The target is Si:ch211-66k16.27 from Otomorpha, possibly a single domain of it: ATFSLREKAQFVDKNYAALIQKVSSVMAIADELKNKGMIHEEKYSEIRAEQTNQGKMRMLFEALNSGGDRVKNDFYYALRDHEPYLFKDLGT

The starting binder is a nanobody, numbered sequentially along its chain: QVQLQESGGGLVQTGGSLRLSCKASGRSFSIYAMAWSRQAPGKQREFVASINWSGDDTYYSGSVKGRFTVSRDNAKETVYLQMNDLKPEDSAVYYCAAALINFPASSEEYYGYWGRGTQVTVSS

Modelled complex:
Amino acid sequence: ATFSLREKAQFVDKNYAALIQKVSSVMAIADELKNKGMIHEEKYSEIRAEQTNQGKMRMLFEALNSGGDRVKNDFYYALRDHEPYLFKDLGT
Amino acid sequence: QVQLQESGGGLVQTGGSLRLSCKASGRSFSIYAMAWSRQAPGKQREFVASINWSGDDTYYSGSVKGRFTVSRDNAKETVYLQMNDLKPEDSAVYYCAAALINFPASSEEYYGYWGRGTQVTVSS
């Protein structure tokens, strides 16, 4: 069975620490979300300005948390597409 | 982190008017999209109105369109809901919400930051 909207958002929340430490394609994911209107341009610029993947990912989580379940769902799919091995590893 | 505090609720007669305020504290109010939702006893929370960061684009649910107006004052870090021609079915707790999205989303699942609510009661 497929995950619901809420379950996908919970997957993202549950994996906060792992995502901070392991996502390397942060800007590819952020580009996709910005293109869909899911993060404000100034927040995107703050993400881009961060010097490490960890800092970028912490800043991206601020946007995800503000955007509720729907924005976390878009992140879920972007993560799957840009970080397929990490996504598989974090899933069951 | 942004904290939201609603005010301006109260008791009002059918046909009357009320203005709600939502004061934001925290960084960067001027880049948040803002929304109002409401929840009557025993009902699911429902979307009421939203406004983008600059205030130039808004969205209203069909049940309030033409009667309610959402606006914002970025200098005061406050969003408003002007409610006119109130009806008993508008009685609810009204919640303010915020998100770092760049459009006035018309659905509650786009908003992650929520206030504590303010009660509006419309008597017949």

All structures and effects here are computed rather than measured, with each outcome drawn from a comparison of predicted interfaces.

We begin with L100P and I101L, in the binder's CDR3. L100 packs against the target's K43 and S66 and makes backbone hydrogen bonds with H40 and S66, while I101 rests on M38. This variant is predicted to engage the target far less strongly than the starting design, and it has no reliable pose. Proline lacks an amide hydrogen and constrains the backbone, which could disrupt those bonds, but we cannot separate the two mutations.

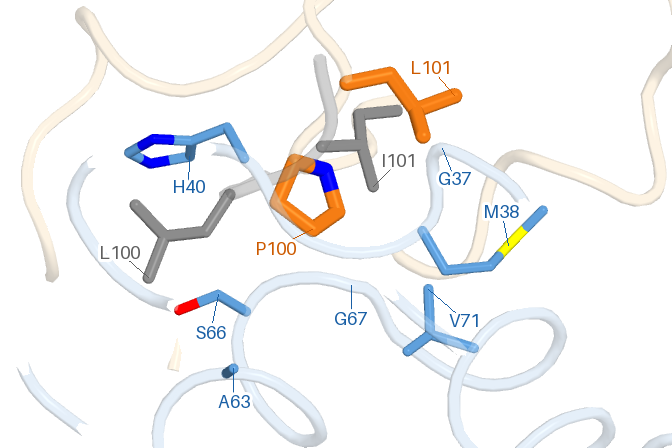
L100P and I101L near the target's M38, H40 and S66, with old side chains gray, new ones orange and target residues blue. Each close-up shows one of several predicted models, with close polar atoms joined by dashes; the discussion ignores those that don't recur across predictions.

Next comes N102S, also in CDR3. The asparagine lies against the target's G37 and H40 and bonds backbone to backbone with G37. The mutation seems to help predicted binding, and it becomes the running best. Serine keeps that bond and adds one to G37's backbone, although the binder's L100 loses contact with K43. A short hydroxyl side chain probably suits the exposed backbone of this target loop.

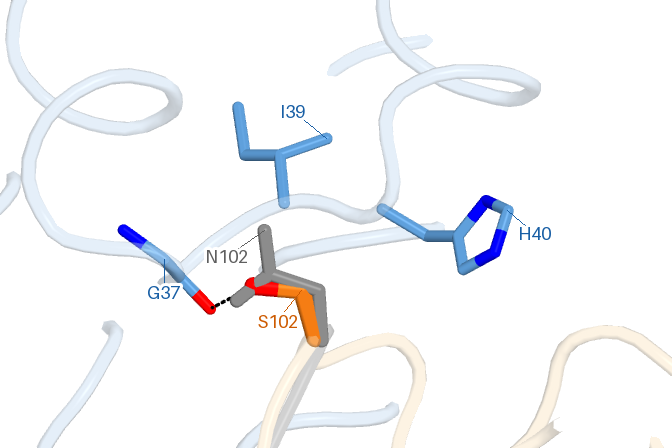
N102S beside the target's G37, I39 and H40.

Y32D changes a CDR1 tyrosine that only grazes the target's S66. With it, predicted affinity falls sharply. The aspartate finds no steady partner, and the binder's E109 loses its packing and salt bridge with the target's R70. That distant effect suggests the tyrosine helps hold CDR3 in shape.

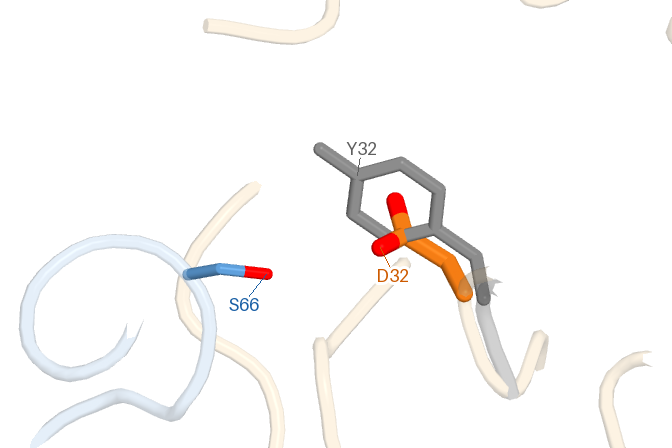
Y32D near the target's S66.

Now take I31L with Y111Q. In CDR1, I31 packs against the target's H40 and E42, while Y111 in CDR3 brushes S66, G67 and G68. Modelled binding moves far downward from the running best, and no dependable pose emerges. The altered branching at 31, the lost ring at 111 or both could be responsible.

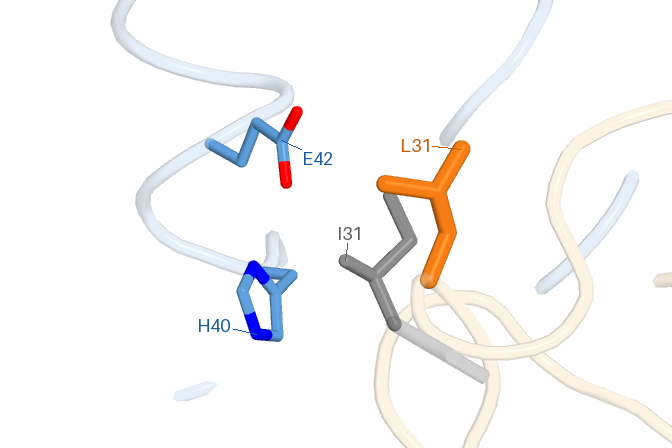
I31L, overlaid on the earlier pose, with the target's H40 and E42.

A99I enlarges a CDR3 alanine that lightly touches the target's S66 and G67. The variant is predicted to bind much less strongly than the running best, and its placement is uncertain. There may be no room for a branched side chain so close to the target's backbone.

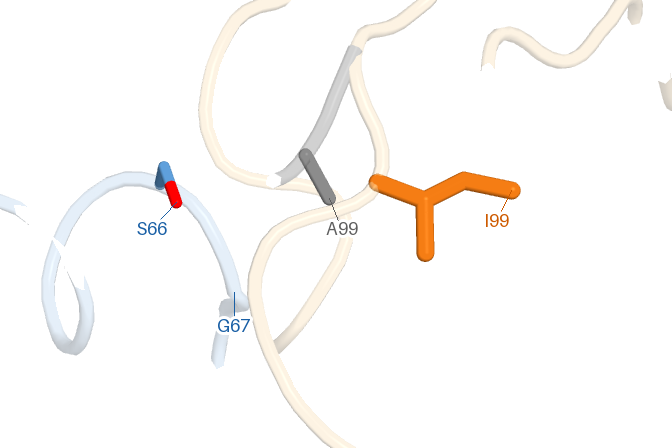
A99I, overlaid on the earlier pose, with the target's S66 and G67.

Y111K alters just the tyrosine that skims the target's S66 through G68. It seems to hurt predicted binding badly, leaving no trustworthy pose. Such light contacts hardly explain the loss. Perhaps the ring supports the binder's own loop in a way that a flexible, charged lysine cannot.

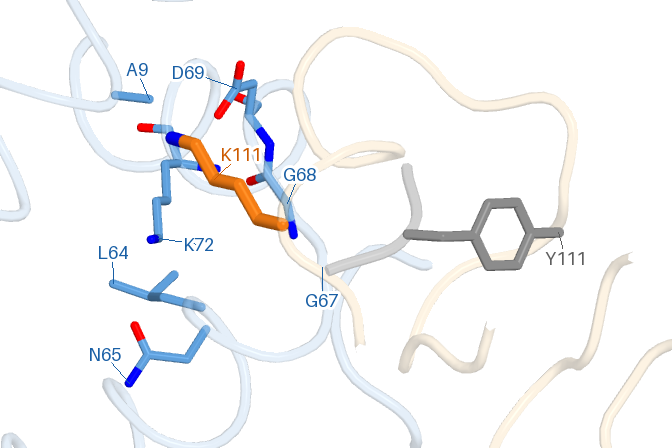
Y111K, overlaid on the earlier pose, near the target's N65, G67, G68 and D69.

Further along CDR3 is Y113L, where the tyrosine lies against the target's N65 and S66. Predicted affinity stays about where it was, so the running best keeps tyrosine. Leucine holds S66 but loses N65. Meanwhile, the binder's L100 reaches the target's A63, and its Y110 gains a backbone hydrogen bond with G68. These gains may offset the smaller side chain.

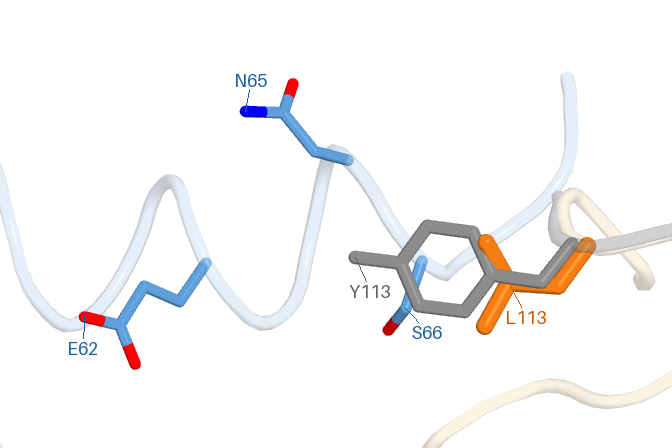
Y113L with the target's E62, N65 and S66.

G112T adds a side chain to a CDR3 glycine whose backbone bonds to that of the target's S66. In the model, binding moves steeply downward, and the complex cannot be placed with confidence. The close approach probably depends on glycine's small size or its freedom to bend.

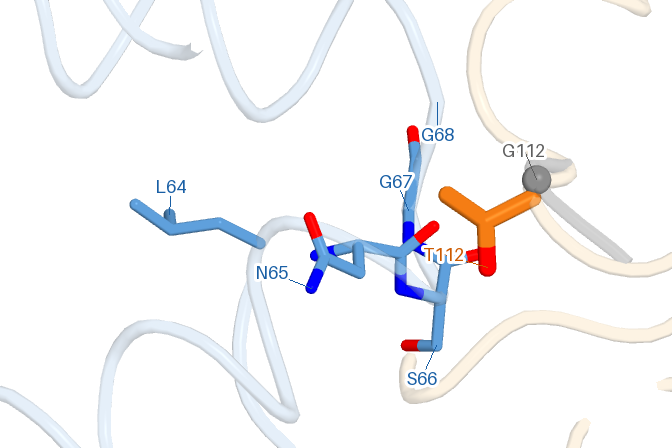
G112T, overlaid on the earlier pose, beside the target's N65, S66 and G67.

Y110I replaces a CDR3 tyrosine that packs against the target's M38 and R70. This variant is expected to engage far more weakly than the running best, and it yields no convincing pose. A broad ring can lie against both methionine and arginine, and isoleucine, though hydrophobic, likely lacks the reach and flat face.

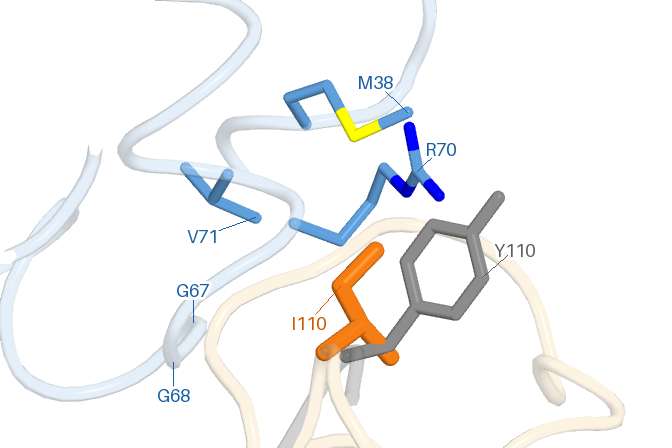
Y110I, overlaid on the earlier pose, with the target's M38 and R70.

The next trial pairs W53H with E109Q. In CDR2, W53 rests on the target's H40. In CDR3, E109 packs against L5 and R70, bonds through its backbone to D69 and R70, and forms a salt bridge with R70. The pair seems to improve predicted binding, and both mutations join N102S in the running best.

H53 keeps the packing on H40 and adds a hydrogen bond to it. Q109 retains L5 and the backbone bonds, but trades its packing and salt bridge with R70 for a hydrogen bond. The binder's L100 also gains contact with A63. Neither mutation can take the credit alone, but the salt bridge appears dispensable.

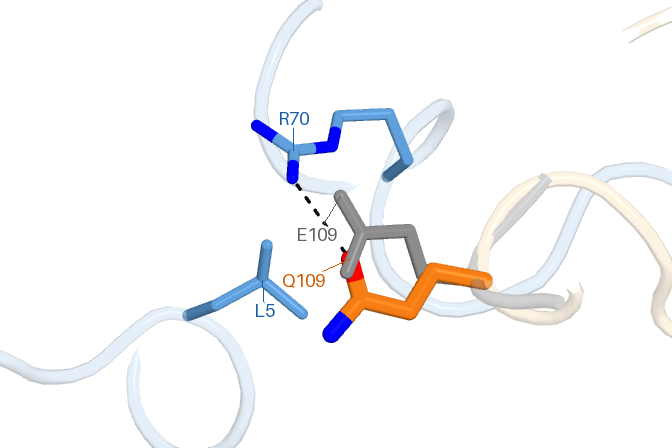
E109Q with the target's L5 and R70.

Now consider Y110T with G112E, changing the binder's ring against the target's M38 and R70 and its glycine bonded to S66. Predicted affinity drops heavily, with no reliable pose. Losing the ring and crowding the backbone are both plausible causes, given the earlier single mutations at these positions.

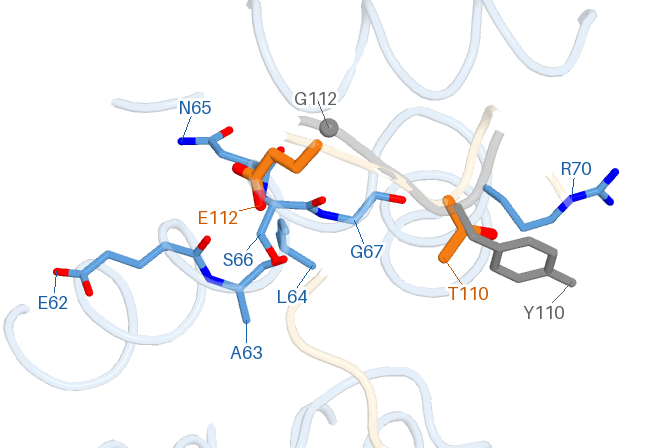
Y110T and G112E, overlaid on the earlier pose, near the target's N65, S66, G67 and R70.

Y111F removes only the hydroxyl from the tyrosine that brushes the target's S66, G67 and G68. Modelled binding moves upward, and we carry this mutation forward. Phenylalanine makes the same faint contacts, and a salt bridge between the binder's R27 and the target's E62 disappears, so the contacts do not explain the gain. Set beside the lysine and glutamine variants, this suggests that the position favors a nonpolar ring.

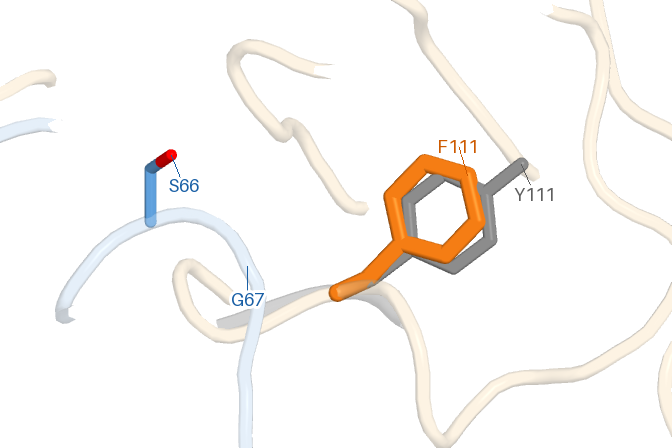
Y111F beside the target's S66 and G67.

G112M puts a long, flexible side chain on the glycine bonded to the target's S66. The variant is predicted to engage much less strongly than the running best, without a settled pose. Polar, charged and hydrophobic replacements have now all appeared in poorly rated variants, which points to space or backbone geometry as the constraint.

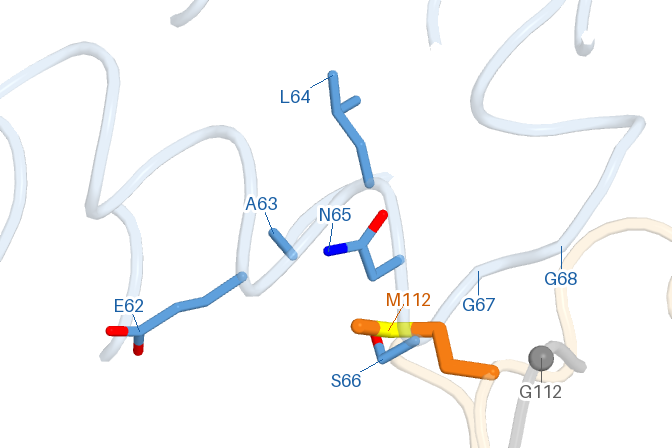
G112M, overlaid on the earlier pose, near the target's N65, S66 and G67.

With L100R, we return to a leucine now packed against the target's K43, A63 and S66, with backbone bonds to H40 and S66. The mutation seems very damaging to predicted binding, and the pose becomes unreliable. Arginine may be too long for this site, and it would bring positive charge near K43.

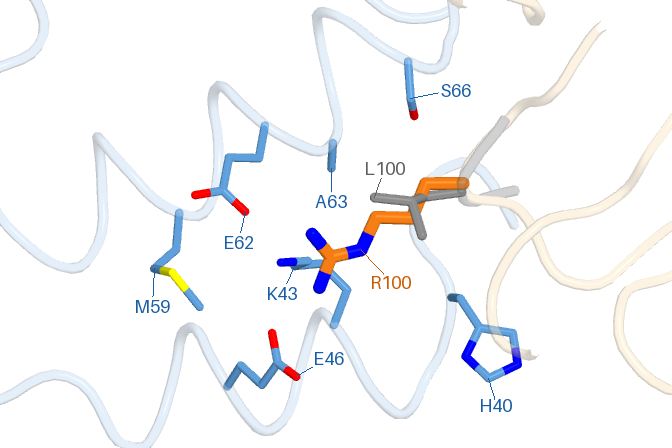
L100R, overlaid on the earlier pose, among the target's H40, K43, A63 and S66.

Y113Q revisits the tyrosine lying on the target's N65 and S66. Predicted affinity falls, though less drastically. Like leucine, glutamine keeps S66 and loses N65, but no new contacts appear elsewhere. The position seems to prefer some hydrophobic bulk.

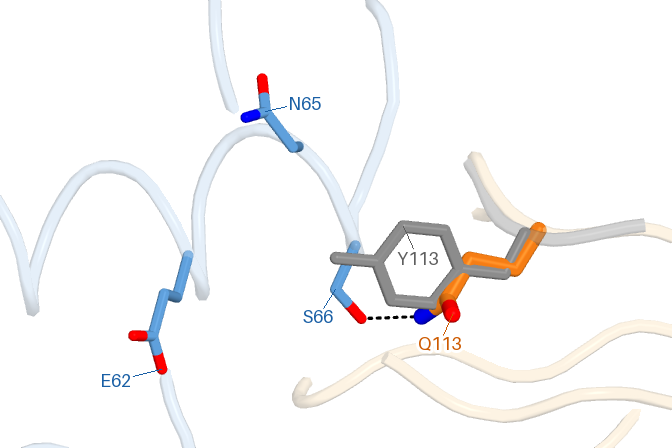
Y113Q with the target's E62, N65 and S66.

Y110E places an acid where the tyrosine spans the target's M38 and R70. Modelled binding moves far below the running best. Glutamate packs against R70 and forms a salt bridge with it, and the binder's R27 gains one with the target's E46, but the contact with M38 is gone. Charge pairing apparently cannot replace a ring that covers both residues.

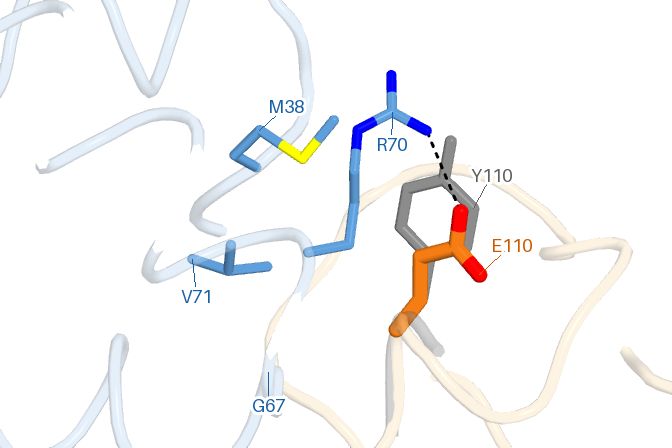
Y110E with the target's M38, G67, R70 and V71.

The best design overall carries W53H, N102S, E109Q and Y111F. It has a confidently modelled interface and is predicted to bind far better than the start: QVQLQESGGGLVQTGGSLRLSCKASGRSFSIYAMAWSRQAPGKQREFVASINHSGDDTYYSGSVKGRFTVSRDNAKETVYLQMNDLKPEDSAVYYCAAALISFPASSEQYFGYWGRGTQVTVSS

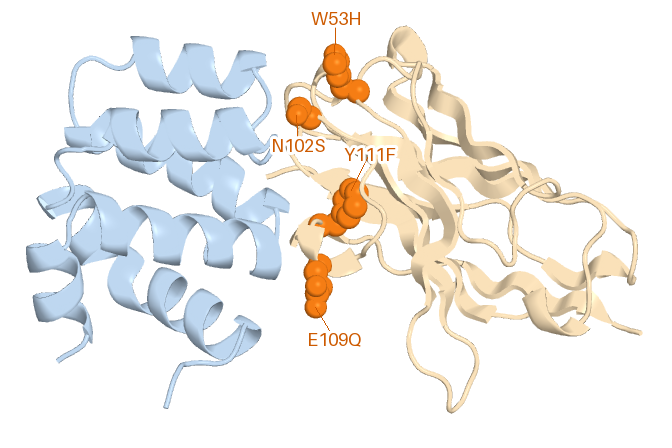
The final complex, with the target pale blue, the binder pale orange and the mutated side chains as orange spheres.

So what does this target want? The predictions favor a CDR3 that forms backbone hydrogen bonds with two stretches of the target, G37 to H40 and S66 to R70. On the binder, they favor leucine at 100 against K43, A63 and S66, a small hydrogen-bonding serine at 102, and tyrosine at 110 across M38 and R70. The binder's I101 and F103 also cover M38, and its I31 meets H40 and E42, though none was tested alone. Histidine at 53 and glutamine at 109 are favored as a pair.

Lightly touching positions matter too: the predictions favor tyrosine at 32, alanine at 99 and phenylalanine at 111. Position 112, bonded to the target's S66, does best as glycine, while 113 accepts tyrosine or leucine. The predictions argue against adding bulk at 99 or 112, introducing charge at 32, 100 or 111, and giving up the ring at 110, even for a salt bridge.